# Designing a minibinder against a Flavobacterium DUF4440 protein

The target was a DUF4440 domain-containing protein from Flavobacterium.

Target sequence: MKFLILFFLSILSFDCLAQSEADILKKIQSLDAEFWDAYNSCNTENITKYISNDIEFYHDKGGITSGQENLVNSIKNNLCSNKNYKLRRELVKKSERFSILYQQEKLYGMIYSGEHIFLLTLNNNKEYADGKAKFIHLWLLENNQWKMKRIYSYDHQAIK

Starting binder: SPKVMTKRDYVMRFLRNLIQYAKDNGLDQDDLKKLEEKYEEVSKMGPNAITMNDLFEYLVKDMKDPKILRFFFILLQP

Predicted starting complex, target first:
Amino acid sequence: MKFLILFFLSILSFDCLAQSEADILKKIQSLDAEFWDAYNSCNTENITKYISNDIEFYHDKGGITSGQENLVNSIKNNLCSNKNYKLRRELVKKSERFSILYQQEKLYGMIYSGEHIFLLTLNNNKEYADGKAKFIHLWLLENNQWKMKRIYSYDHQAIK
Amino acid sequence: SPKVMTKRDYVMRFLRNLIQYAKDNGLDQDDLKKLEEKYEEVSKMGPNAITMNDLFEYLVKDMKDPKILRFFFILLQP
Repeated sequence: MKFLILFFLSILSFDCLAQSEADILKKIQSLDAEFWDAYNSCNTENITKYISNDIEFYHDKGGITSGQENLVNSIKNNLCSNKNYKLRRELVKKSERFSILYQQEKLYGMIYSGEHIFLLTLNNNKEYADGKAKFIHLWLLENNQWKMKRIYSYDHQAIK
Repeated sequence: SPKVMTKRDYVMRFLRNLIQYAKDNGLDQDDLKKLEEKYEEVSKMGPNAITMNDLFEYLVKDMKDPKILRFFFILLQP
């Protein structure tokens, strides 16, 4: 009886830990998707809650954007104020990779990576897949809030 | 500290990157010269006198090499 209780408690502890990590993966997946939904709808005021104040964005062709205000304003000026073209981001769902980050056994972040495509609408023509790229996002816990700290956007290619 | 870029600043930064990418990827030489002249023209404008939409319309109207729009969007896509 006592050994069965200890064995049962050990099994419950393992299931609780596995569920906890699965919940973290779902949380980051949801937050990252919400960031891109805000991007796709040009809801730039909602973008700020997903990114750190000192975010850095690295683009393999376009260079570096530093700071939350500069990143938000680049989206406003480059994409959201233009009426001749519209870009939409789609995740390549099966490409997702997650790496939970621990320091001294304490959760501190997530490396989330994958592939995405960019769909272009020109002059009210039919939308089409125009580009693809790879991404790596560093999500960190900052004051118990998940914030994107670094964005690496690379291997940009035209789709033809 | 100066932290907020103007509309002109974003266009100039993007146009500088576009010129370099176009050089490296074989844009027509007459079109490259036009881009460099446009950069100088924009540098003398007021801080909000030009937008990315204005730049796009200029490229469509005045560039002959069809590769320019491909270069534009590859740099624009996050």

All structures and binding effects described here were computed, not measured.

## The first and third helices

The first mutant changed binder tyrosine 21 to arginine and glutamate 57 to aspartate, and was predicted to be neutral for binding relative to the incumbent, the best design so far. Arg21 still lay against target Lys61, now pairing like charges, and the shorter Asp57 lost the hydrogen bond to target Asn84. Neither change seemed costly, but the starting design remained the incumbent.

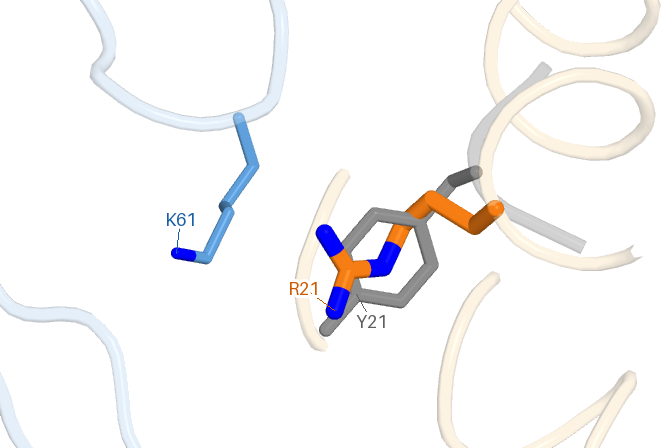
Tyrosine 21 to arginine beside target Lys61, with the old side chain gray, the new one orange and target residues blue. These views use one predicted model apiece and draw its polar contacts as dashes; some don't hold up in repeat predictions, and the text doesn't count them.

With lysine 7 to glutamate and phenylalanine 56 to isoleucine in place, predicted binding fell sharply, and no reliable binding arrangement emerged. Lys7 had only grazed target Asn77, whereas Phe56 had rested on target Asn84, Tyr85 and Leu122. A β-branched residue may have suited that helical position poorly, though neither substitution was tested alone.

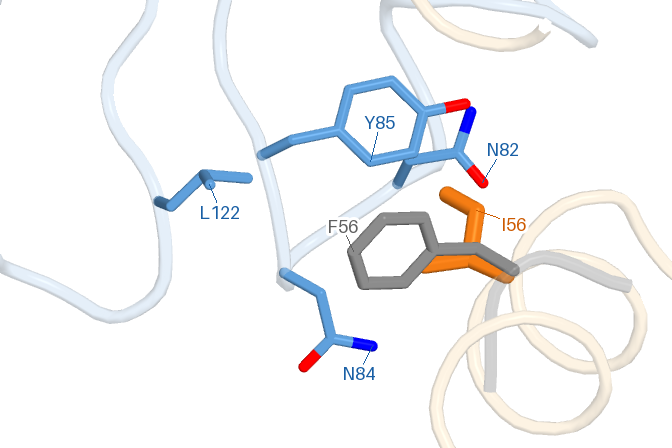
Phenylalanine 56 to isoleucine, overlaid on the earlier complex, near target Asn84, Tyr85 and Leu122.

In a word, the prediction for asparagine 53 to aspartate with phenylalanine 56 to tyrosine was neutral. Asp53, similar in shape to asparagine, kept the hydrogen bonds to target Asn84 and the Lys83 backbone. Tyr56 stayed against target Tyr85 but left Leu122. The incumbent stood.

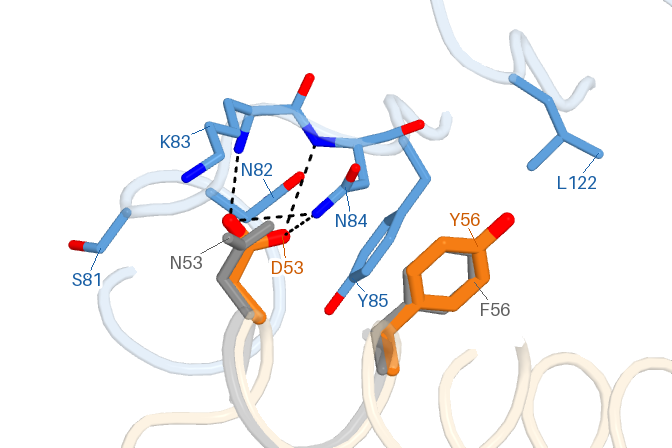
Asparagine 53 to aspartate and phenylalanine 56 to tyrosine near target Asn82, Lys83, Asn84 and Tyr85.

As for asparagine 53 to glutamine, leucine 75 to alanine and proline 78 to alanine, predicted binding became far worse. The binder docked differently, with Gln53 at target Arg97 and Ser99, and neither alanine held a lasting contact. Pro78 had nestled among target Trp36, Tyr39, Phe57 and Phe118, so shrinking it may have weakened an anchor.

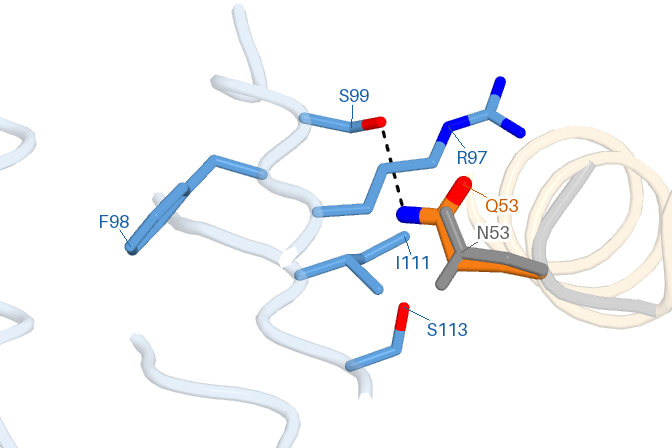
Asparagine 53 to glutamine near target Arg97, Ser99 and Ser113, with the old binder overlaid on the new arrangement.

The mutant carrying arginine 13 to lysine and asparagine 53 to phenylalanine was expected to bind much less tightly than the incumbent. It too docked differently. Lys13 lost the arginine's hydrogen bonds to target Ile64 and Thr65, while Phe53 settled near target Arg97 and Ile111. Its ring could not reproduce the asparagine's polar contacts, a possible reason for the move.

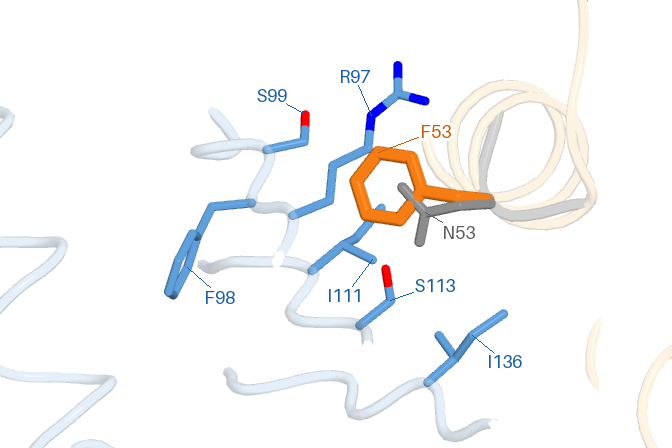
Asparagine 53 to phenylalanine near target Arg97, Ser99 and Ile111, with the old binder overlaid on the new arrangement.

## The fourth helix and its neighbours

Lysine 3 to arginine with phenylalanine 73 to tryptophan was likely neutral for predicted binding, and was not retained. Arg3 made a backbone hydrogen bond to target Asn70. Trp73 preserved the contacts with target Tyr85, Leu120 and Leu122 and reached Asp130, suggesting room for a larger ring, although binder Phe56 lost touch with Leu122.

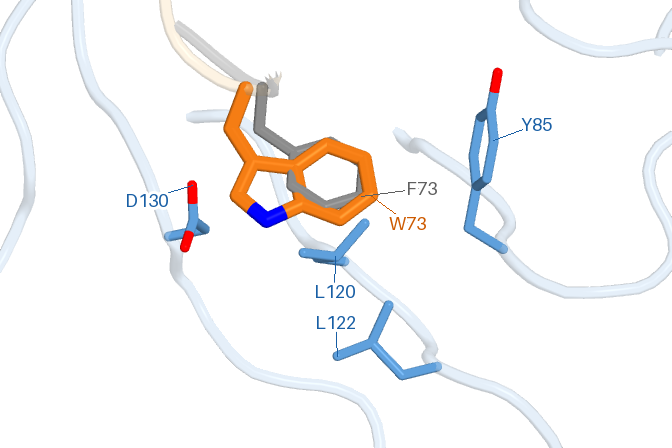
Phenylalanine 73 to tryptophan beside target Tyr85, Leu120, Leu122 and Asp130.

With arginine 13 to aspartate, phenylalanine 56 to alanine and glutamine 77 to asparagine, modelled binding dropped steeply. Asp13 made no persistent contact, and other binder residues along the first helix lost target Lys61 and Gly62. Ala56 retained only target Tyr85, while Asn77 gave up hydrogen bonds to target Asp130 and His156.

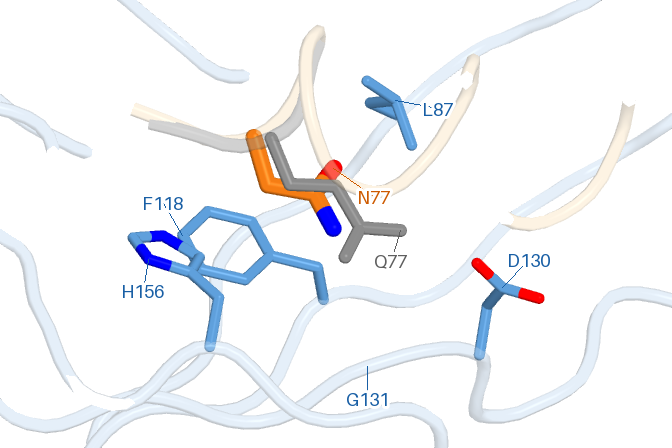
Glutamine 77 to asparagine near target Leu87, Phe118, Asp130 and His156.

Phenylalanine 56 to glutamate, again with glutamine 77 to asparagine, could be summed up as neutral in the prediction, leaving the incumbent in place. Glu56 hydrogen-bonded to target Asn84 and still touched Tyr85, so an aromatic ring was not essential there. Asn77 kept backbone bonds to target His59 and His156, and binder Arg70 formed a salt bridge with target Asp130. The previous loss therefore probably involved Asp13 or Ala56.

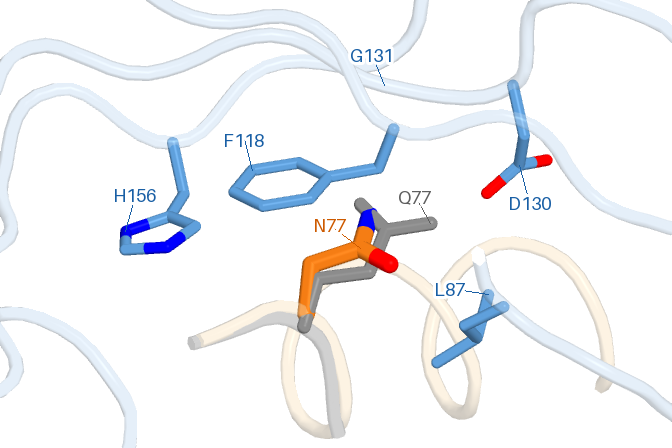
Glutamine 77 to asparagine, in the Glu56 mutant, near target Phe118, Asp130 and His156.

When it came to methionine 52 to leucine, asparagine 53 to valine and glutamine 77 to leucine, predicted binding deteriorated greatly, and the binder could not be placed with confidence. Met52 had lain against target Asn77 and Asn78. The other substitutions removed amides that had bonded to target Asn84 and Asp130, perhaps leaving polar partners unsatisfied.

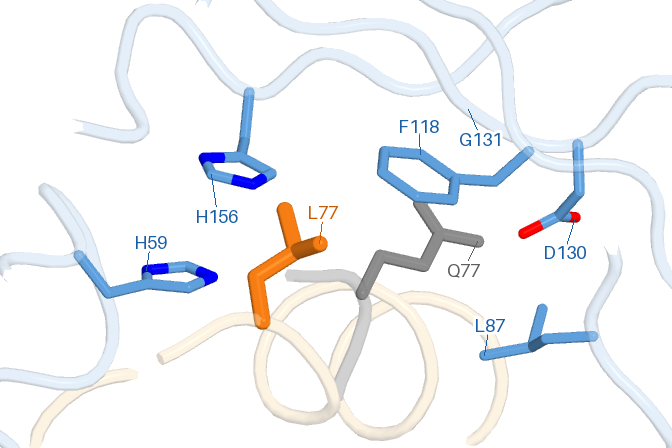
Glutamine 77 to leucine, overlaid on the earlier complex, near target His59, Phe118 and Asp130.

The arginine 70 to tyrosine, phenylalanine 73 to alanine mutant was predicted to bind less tightly than the incumbent. Tyr70 left target Ala158, and Ala73 scarcely reached the nonpolar patch around target Leu120 that phenylalanine and tryptophan had both covered. Binder Leu76 and Gln77 also lost contacts, suggesting that this end of the chain had loosened.

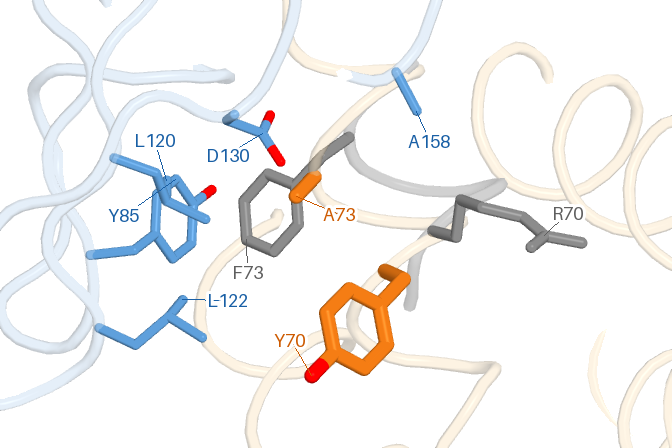
Phenylalanine 73 to alanine and arginine 70 to tyrosine near target Tyr85, Leu120, Leu122 and Ala158.

Together, tyrosine 10 to glutamate, phenylalanine 56 to serine and leucine 75 to glutamate were predicted to be highly detrimental. The binder shifted. Glu10 bonded to target Asn78 but lost the ring's contacts along Asn70, Asn73, Ser74 and Asn77, and Ser56 left target Tyr85 for Asn82. A salt bridge from Glu75 to target Lys61 apparently could not compensate for the lost packing.

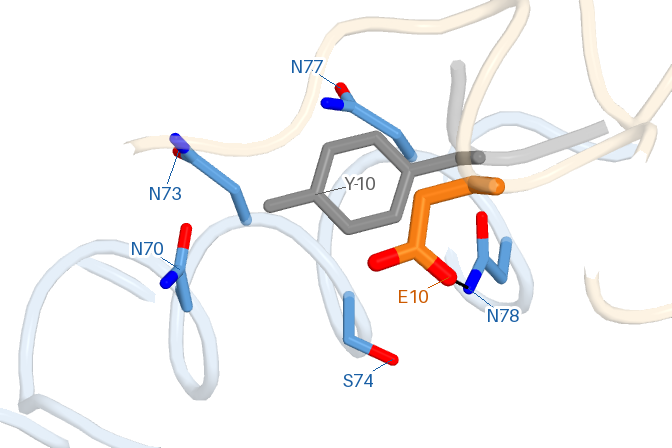
Tyrosine 10 to glutamate beside target Asn70, Asn73, Ser74, Asn77 and Asn78.

## The chain termini

With leucine 76 to arginine and proline 78 to methionine in place, predicted binding rose, and this mutant became the incumbent. Arg76 traded contacts with target Tyr85 and Leu87 for hydrogen bonds to the backbone of target Ser74 and Asn78. Met78 kept target Trp36, Tyr39 and Phe57 and additionally reached Phe35, Leu71 and Ile75. Its long, flexible side chain plausibly filled this hydrophobic pocket more fully, though the two effects were not separated.

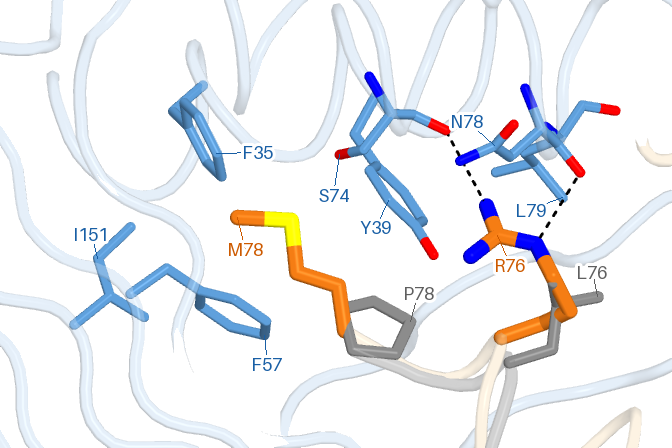
Proline 78 to methionine and leucine 76 to arginine among target Phe35, Tyr39, Phe57, Ser74 and Asn78.

For valine 4 to lysine, arginine 13 to glutamine and arginine 76 to leucine, the one-word prediction was better. Lys4 added a salt bridge to target Glu69, which valine had merely touched. Gln13 gave up the hydrogen bonds to target Ile64 and Thr65, and the restored Leu76 regained target Tyr85. Neither arginine was therefore indispensable. All three substitutions joined Met78 in the new incumbent.

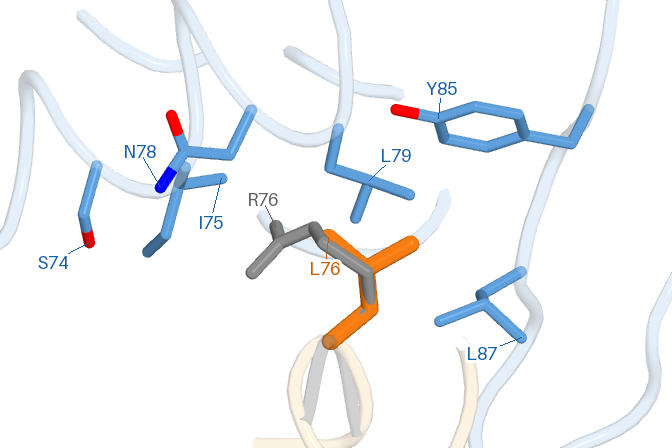
Arginine 76 to leucine near target Ser74, Asn78, Tyr85 and Leu87.

## The pocket's rim and the outer contacts

Turning to tyrosine 10 to phenylalanine, glutamate 57 to methionine and leucine 75 to alanine, predicted binding stayed where it was, as did the incumbent. Phe10 lost the hydrogen bonds but still covered target Asn73, Ser74 and Asn78, suggesting that the ring mattered more than its hydroxyl. Met57 only brushed target Asn84, and Ala75 still met target Lys61.

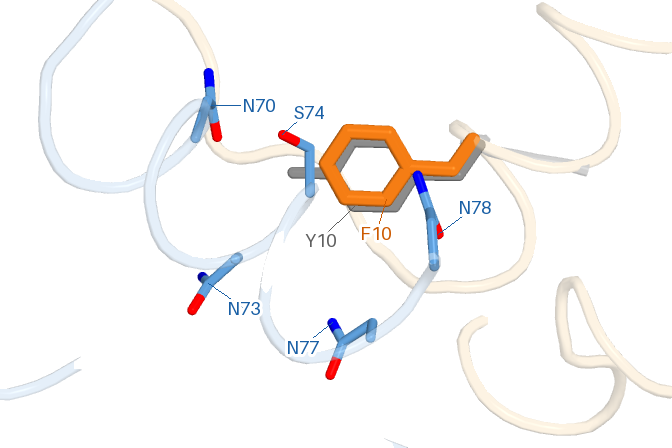
Tyrosine 10 to phenylalanine beside target Asn70, Asn73, Ser74 and Asn78.

The phenylalanine 56 to tyrosine, isoleucine 74 to methionine mutant was expected to bind about as tightly as the incumbent, and was set aside. Tyr56 again kept target Asn84 and Tyr85. Met74 extended to target Gln157 while preserving a bond to His59 that used its backbone and so required no particular side chain.

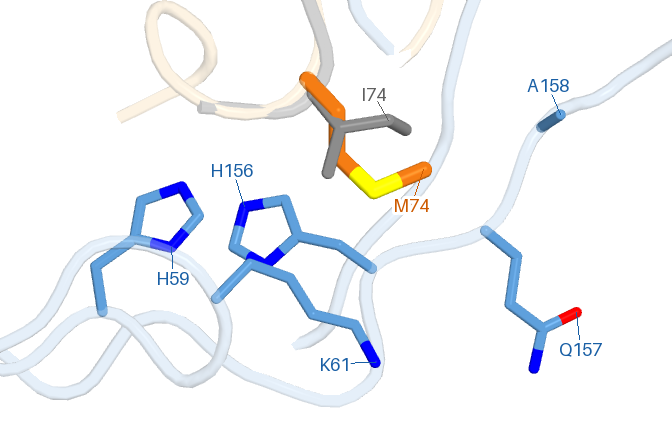
Isoleucine 74 to methionine near target His59, Lys61, His156 and Gln157.

Lysine 4 to glutamine, lysine 7 to glutamate and arginine 70 to glutamate were likely detrimental in combination, according to the prediction. Gln4 reduced the salt bridge with target Glu69 to a hydrogen bond, and Glu7 remained marginal. Glu70 lost the bond to the target Ile159 backbone and may have been repelled by target Asp130. The incumbent was kept.

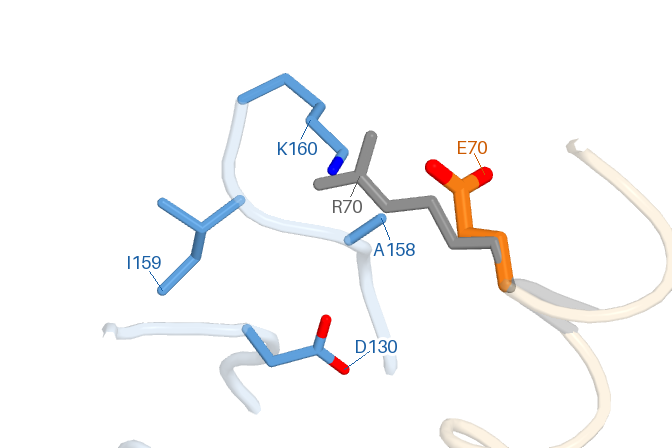
Arginine 70 to glutamate near target Asp130, Ala158, Ile159 and Lys160.

With phenylalanine 71 to histidine, leucine 76 to alanine and methionine 78 to arginine, computed binding fell markedly. His71 drew back from target Lys61, and Ala76 lost target Asn78 and Tyr85. Arg78 bonded to target Ser74 but abandoned Phe35, Trp36, Tyr39 and Leu71, as might be expected of a charge in a nonpolar pocket.

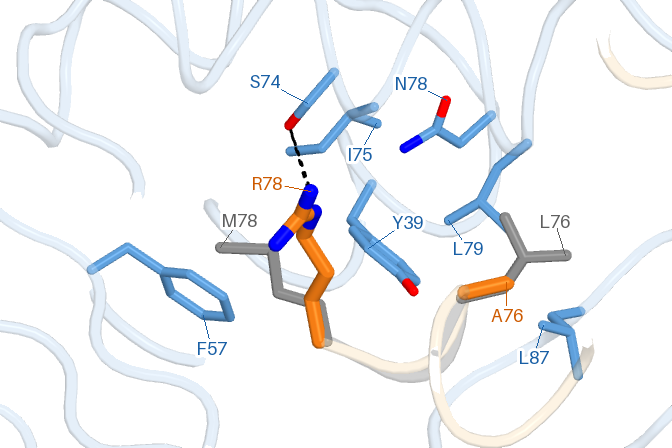
Methionine 78 to arginine and leucine 76 to alanine near target Tyr39, Phe57, Ser74 and Ile75.

## The whole interface

The best design carried valine 4 to lysine, arginine 13 to glutamine and proline 78 to methionine. It was predicted to bind far better than the starting design, with a confidently modelled interface.

Final binder: SPKKMTKRDYVMQFLRNLIQYAKDNGLDQDDLKKLEEKYEEVSKMGPNAITMNDLFEYLVKDMKDPKILRFFFILLQM

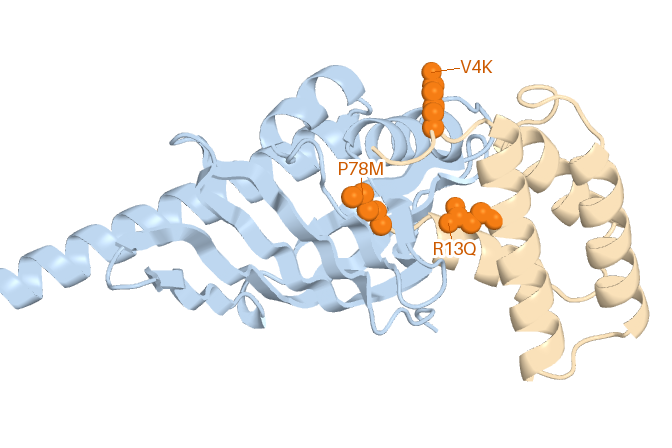
The final complex, with the target pale blue, the binder pale orange and side chains differing from the start as orange spheres.

The predictions favored an interface centred on the binder's C-terminus, although every inference came from combined substitutions. They preferred a long nonpolar side chain at binder position 78 for the pocket around target Phe35, Trp36, Tyr39 and Phe57, an aromatic ring at 73 against target Tyr85, Leu120 and Leu122, and a sizeable residue at 76. An amide suited 77, whose backbone bonded to target His59 and His156.

Further out, they favored a ring at binder position 10, asparagine or aspartate at 53, lysine at 4 opposite target Glu69, and arginine at 70. Position 56 accepted phenylalanine, tyrosine or glutamate, while 21, 57, 74 and 75 tolerated some change. The designs predicted to bind less well pointed to what to avoid: alanine at 73, 76 or 78, arginine at 78, acidic residues at 10, 13 or 70, longer or nonpolar residues at 53, and small or β-branched ones at 56.